The target is a bacterial YdeI/OmpD-associated family protein.

Target sequence: MRKKSVLTLPTNLRNVLIQEDVLAAYEARPFYQRNDYIQWIAGAKRVETANKRIAQMVEELRSGNIYMNMAYNRGKD

Starting antibody Fv, numbered sequentially along each chain: VH: EVQLVESGAEVKKPGSSVKVSCKASGGTSNNYRMSWVRQAPGQGLEWMGRIFVKYGIKRYAQKFQGRVTITADESTSTAYMELSSLRSEDTAVYYCARRDLDENNPNSEYWGQGTTVTVSS VL: QSALTQPASVSGSLGQSVTISCTGTSSDLANLRDVSWYQQHPGKAPNLMIYDTTRASGVSNRFSGSKSGNTASLTISGLQAEDEADYYCSSLIGGGRRVFGGGTKLTVL

All structures and binding effects here are computed predictions, not measurements.

In the first step, the heavy-chain F52->N, Y55->K and D102->T variant loses much of its predicted affinity. F52 rests against target V16, Q19 and E20, and Y55 against target V16, N51 and I54, while D102 only grazes target N12. The variant cannot be placed reliably, but trading two aromatic rings for polar groups plausibly strips the cover from a hydrophobic patch.

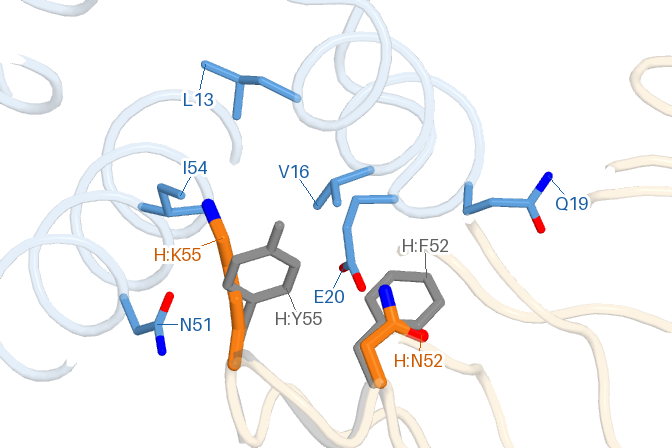
Heavy-chain Y55->K and F52->N are overlaid on the earlier pose, old side chains gray and new ones orange, with target V16, Q19, E20, N51 and I54 in blue. Here and below, any dashes link polar atoms that lie close in one sampled model; only those that persist from model to model count as bonds in the text.

Modeled next are heavy-chain R50->N with light-chain D34->N and G96->Y, which appear to leave binding about the same. R50 gives up its salt bridge to target E20, and D34 its hydrogen bond to target Q19. In possible compensation, the antibody shifts, Y96 meets target V22 and R62, and heavy-chain R33 pairs with E20. The starting design remains the baseline.

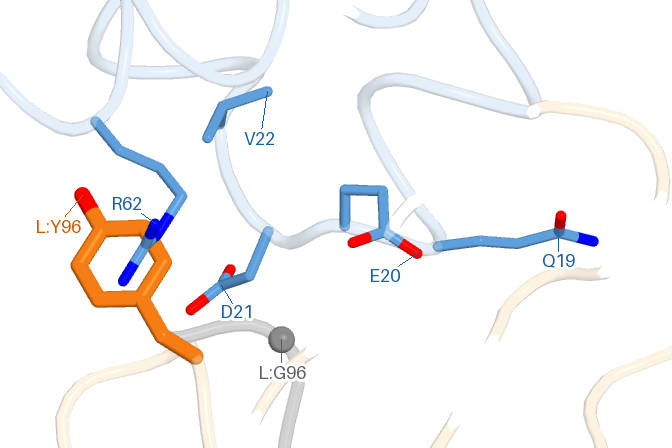
Light-chain G96->Y is shown with target Q19, E20, D21, V22 and R62.

With light-chain Y51->V, predicted binding goes up. This framework tyrosine only brushes target Q19, and valine makes no lasting contact. Light-chain D34 now settles against target I18, so the smaller side chain may help indirectly by making room. The swap joins the baseline.

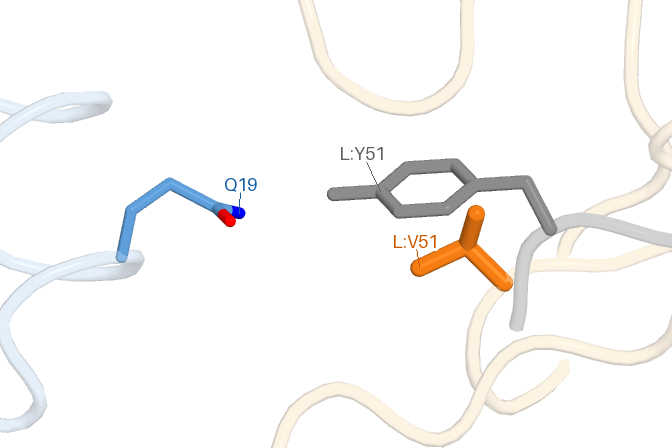
Light-chain Y51->V is shown with target Q19.

For modeled binding, heavy-chain R59->N and E103->D with light-chain R33->W are very harmful, leaving no trustworthy pose. In the baseline, R59 forms salt bridges with target E20 and E59, light-chain R33 pairs with target D21, and the E103 backbone hydrogen bonds to target N15. Removing two positive charges from this acidic surface is a likely cause.

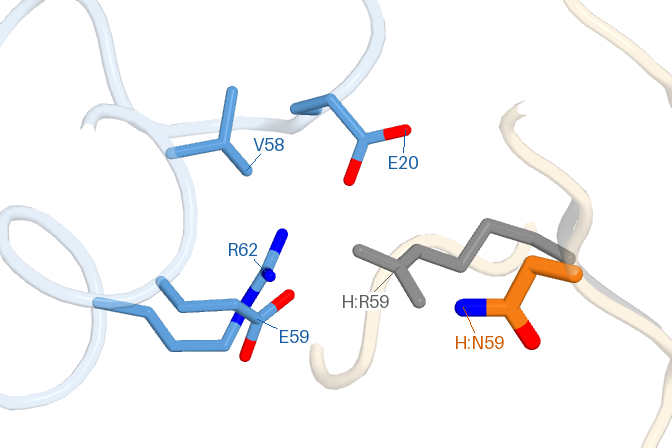
Heavy-chain R59->N is overlaid on the earlier pose beside target E20, E59 and R62.

With heavy-chain I57->Y and D102->N plus light-chain D34->L in place, the target is predicted to be engaged far worse than by the baseline. I57 sits against target A55, D102 skims the surface, and D34 touches target I18 and hydrogen bonds to Q19. Tyrosine may be too bulky here, but no dependable pose emerges to show which swap matters.

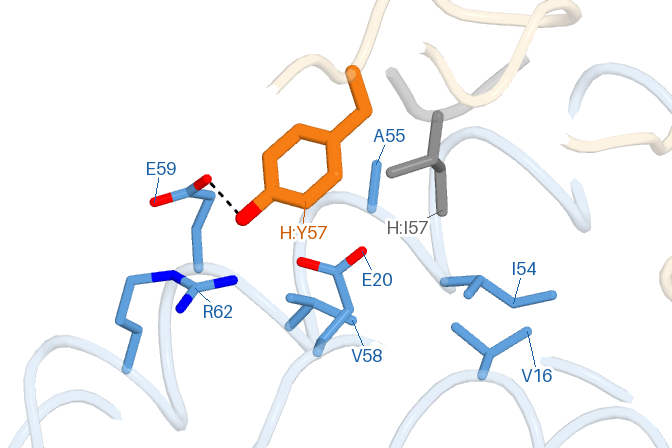
Heavy-chain I57->Y is shown with target A55, V58 and their neighbors.

Engineered into the baseline, light-chain G96->D loosens predicted binding. Where glycine hardly reaches the target, aspartate forms a salt bridge with target R62 but also presses against the negative E20. Heavy-chain R59 loses its bridge to E20, and heavy-chain F52 leaves target V16. Repulsion and rearrangement seem to outweigh the new pairing.

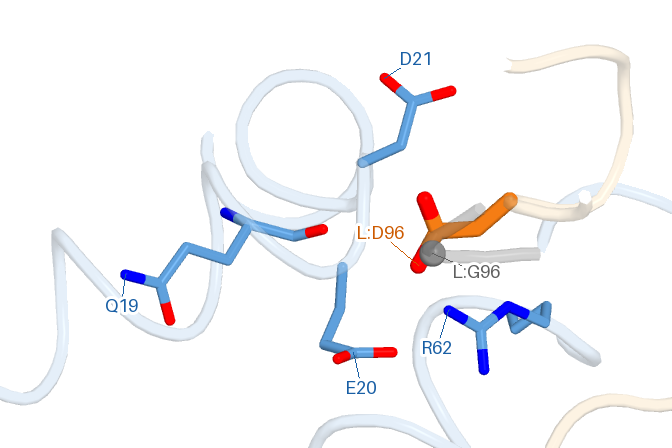
Light-chain G96->D is shown with target E20 and R62.

The variant carrying heavy-chain R50->L with light-chain G96->Y and R98->F loses a great deal of computed affinity and finds no convincing pose. G96 and R98 make only glancing contact, whereas R50 pairs with target E20. Losing R50 and adding Y96 is tolerated in the second step, so the trouble may lie in replacing two arginines with hydrophobic residues near acidic ones.

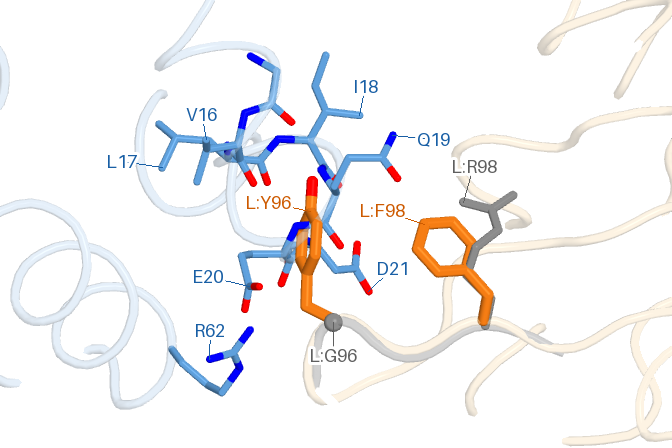
Light-chain G96->Y and R98->F are overlaid on the earlier pose beside target Q19, E20 and D21.

This step models heavy-chain R33->Y and F52->R with light-chain G96->N, which appear to impair binding severely. R33 normally hydrogen bonds to target Q19, F52 covers target V16, Q19 and E20, and G96 lies at the fringe. The new contacts are uncertain. This is another large loss involving F52, which suggests that its ring matters without isolating it.

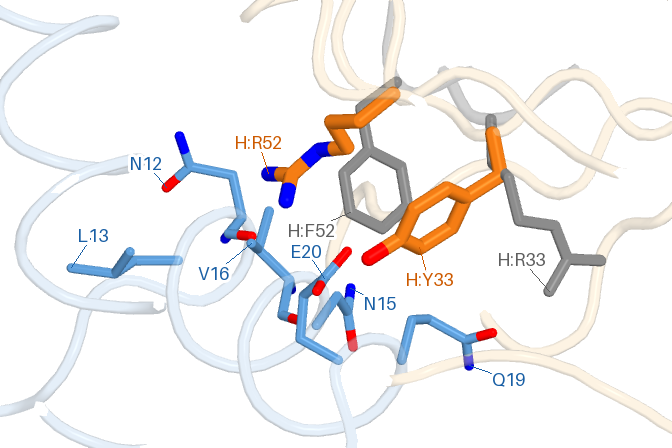
Heavy-chain F52->R and R33->Y are overlaid on the earlier pose beside target V16, Q19 and E20.

What happens with heavy-chain K54->I is that predicted binding rises. A backbone hydrogen bond to target N51 gives way to packing against that residue. Heavy-chain I57 also reaches target V58, though light-chain D34 loses its hydrogen bond to target Q19. A compact, branched side chain may seat CDR-H2 better than flexible lysine does. The swap is carried forward.

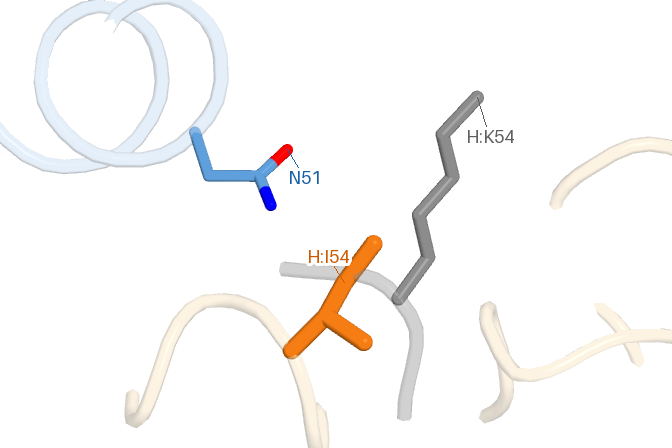
Heavy-chain K54->I is shown with target N51.

For computed binding, heavy-chain R50->H, Y55->F and L101->H are highly detrimental. H50 offers target E20 a hydrogen bond in place of a salt bridge. F55 keeps the ring's packing but lacks the hydroxyl, and the hydrogen bond to target N12 goes. H101 leans on target Q19 and drops the backbone bond to N15. These weakened polar contacts may add up.

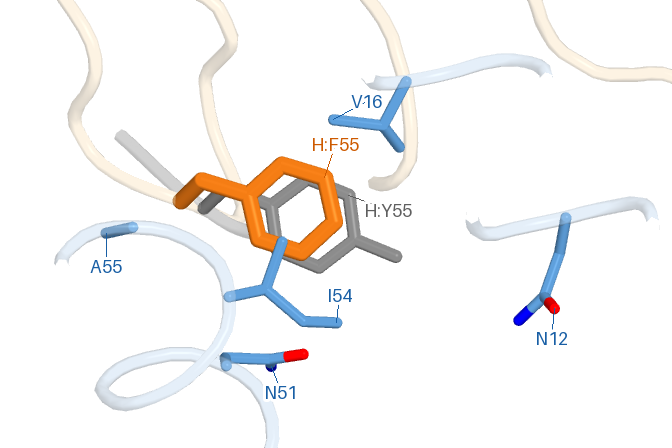
Heavy-chain Y55->F is shown with target N12, V16, N51 and I54.

With heavy-chain N104->I in place, the modeled target is engaged about as well as by the baseline. Asparagine just grazes target T11 and isoleucine finds no stable partner, so the added hydrophobic surface seems to go unused. The swap is not kept.

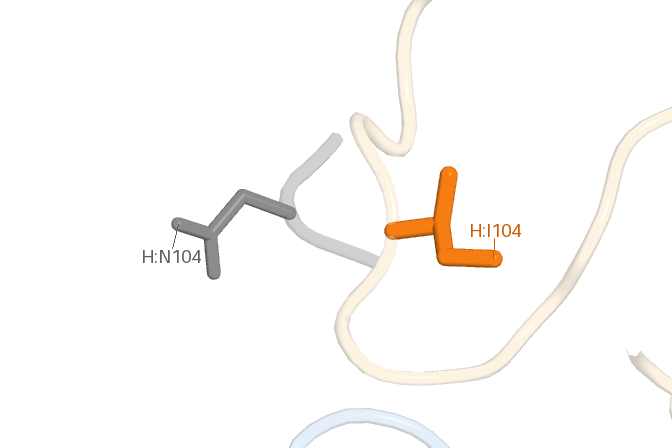
Heavy-chain N104->I is shown with the old binder overlaid on the new pose and no target residue close enough to draw.

Built into the baseline, heavy-chain E103->N roughly preserves predicted binding. Both residues hydrogen bond to target N15 through the backbone, which probably explains why the side chain matters little. The baseline stands.

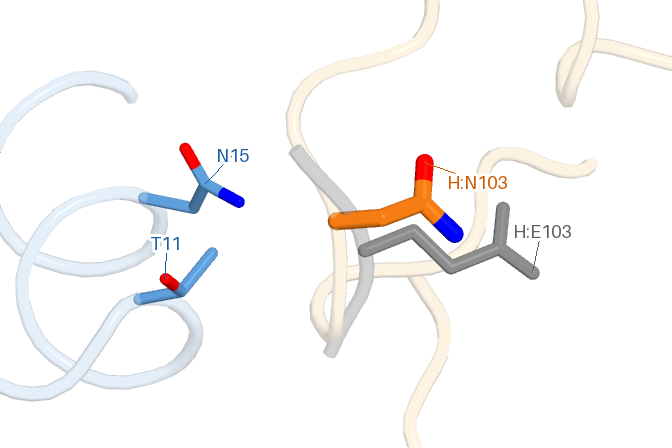
Heavy-chain E103->N is shown with target T11 and N15.

The variant with heavy-chain N105->E and light-chain G94->R and G96->K loses predicted affinity sharply. All three original residues only skim the target. E105 and R94 find no lasting contact, but K96 lies across target Q19, E20 and D21 and hydrogen bonds to the Q19 backbone. Meanwhile, heavy-chain R33 and F52 lose their hold on Q19, and heavy-chain Y55 its bond to target N12. The new contacts may displace more useful ones.

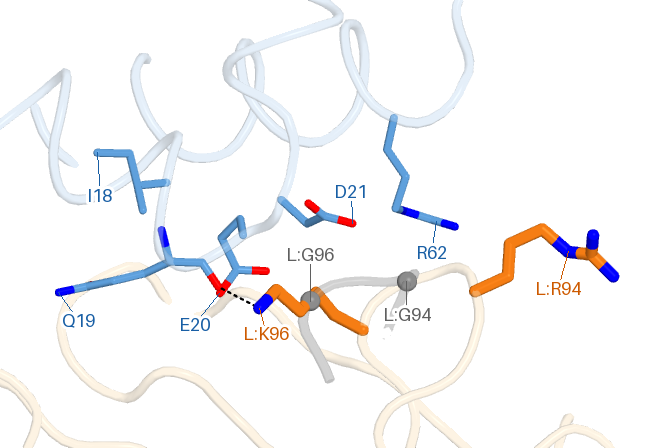
Light-chain G96->K and G94->R are shown with target Q19, E20 and D21.

What is modeled here is heavy-chain Y55->S, and it appears to impair binding. Serine still touches target N51, but loses tyrosine's packing against V16 and I54 and its hydrogen bond to N12. Heavy-chain I54 and I57 also shed contacts. Made alone, this swap is good evidence that the large aromatic side chain helps anchor CDR-H2.

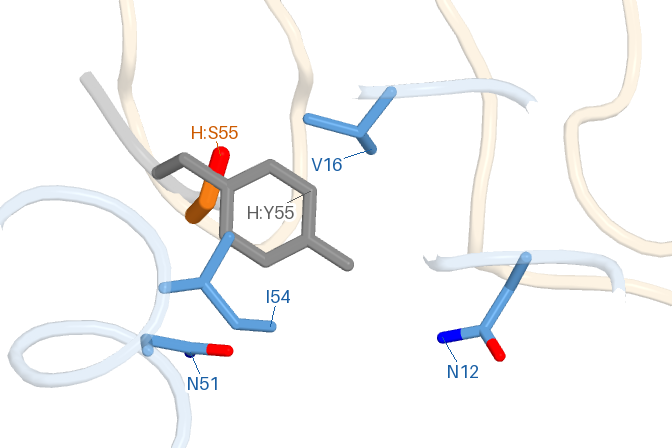
Heavy-chain Y55->S is shown with target N12, V16, N51 and I54.

With heavy-chain G56->D, E103->T and N104->D, predicted binding goes up. Position 56 has no consistent contact before or after, T103 loses the backbone bond to target N15, and position 104 still just brushes target T11. The contacts do not explain the gain, and no single swap can take the credit. All three enter the baseline.

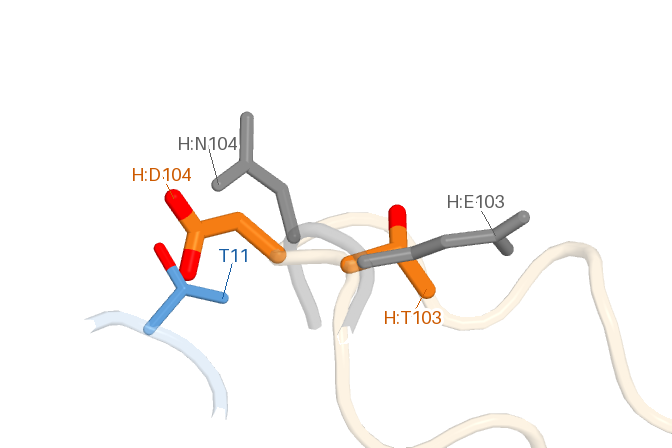
Heavy-chain E103->T and N104->D are shown with target T11.

For predicted binding, light-chain L92->M is harmful. Leucine rests on target Q19 and D21, while methionine also reaches I18 and E20. Broader contact brings no benefit, perhaps because a flexible nonpolar chain is costly to hold against this largely polar stretch.

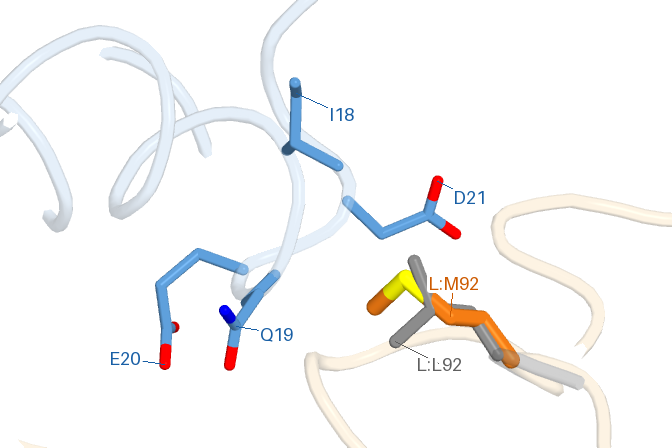
Light-chain L92->M is shown with target I18, Q19, E20 and D21.

With heavy-chain R33->S in place, the target is expected to be engaged about as well as by the baseline. The hydrogen bond to target Q19 disappears, while heavy-chain L101 gains packing against target N15. That bond seems dispensable or compensated, and the baseline is unchanged.

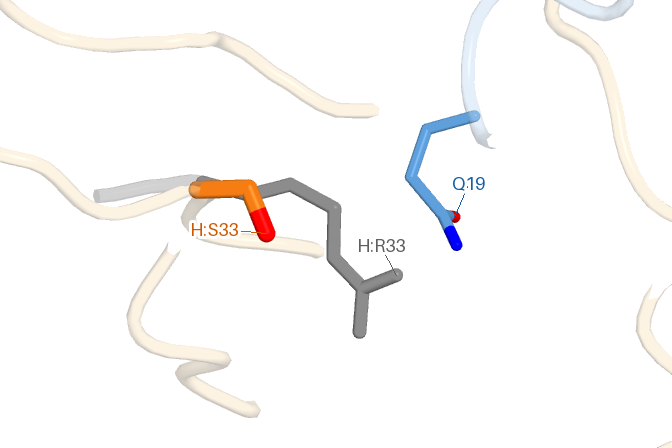
Heavy-chain R33->S is shown with target Q19.

The best design combines light-chain Y51->V with heavy-chain K54->I, G56->D, E103->T and N104->D. It is predicted to bind far better than the starting antibody, with a confidently modeled interface.

Final sequence: VH: EVQLVESGAEVKKPGSSVKVSCKASGGTSNNYRMSWVRQAPGQGLEWMGRIFVIYDIKRYAQKFQGRVTITADESTSTAYMELSSLRSEDTAVYYCARRDLDTDNPNSEYWGQGTTVTVSS VL: QSALTQPASVSGSLGQSVTISCTGTSSDLANLRDVSWYQQHPGKAPNLMIVDTTRASGVSNRFSGSKSGNTASLTISGLQAEDEADYYCSSLIGGGRRVFGGGTKLTVL

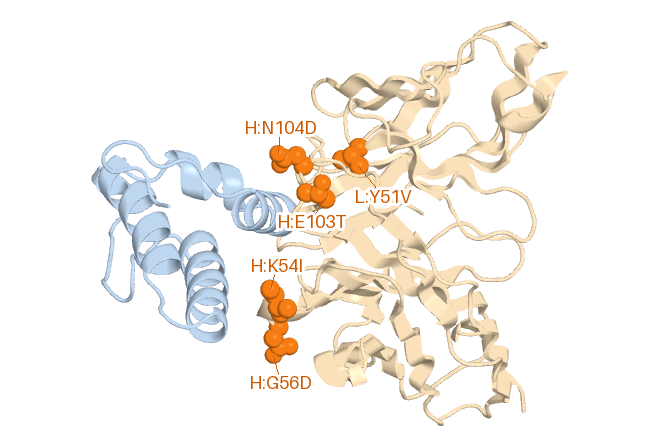
The final complex shows the target in pale blue and the binder in pale orange, with side chains that differ from the start as orange spheres.

The predictions favor a hydrophobic CDR-H2 against the target's helices. On the heavy chain, that means aromatic F52 over target V16, isoleucine at 54 against target N51, and I57 against target A55. Heavy-chain position 55 suits tyrosine, which both packs and hydrogen bonds to target N12.

They also favor keeping arginines opposite the acidic residues: heavy-chain R50 and R59 at target E20, R59 also at E59, and light-chain R33 at target D21. That evidence comes from combined swaps, and R50 can be spared in one of them. The light chain does better with valine than tyrosine at 51, and with leucine than methionine at 92. Heavy-chain positions 33, 103 and 104 tolerate some change.

The models argue against replacing the CDR-H2 aromatics with polar residues, removing several interface arginines together, or placing an acid at light-chain 96 beside target E20. Extra contacts around target Q19 to D21 also deserve caution, since they often come at the expense of existing ones.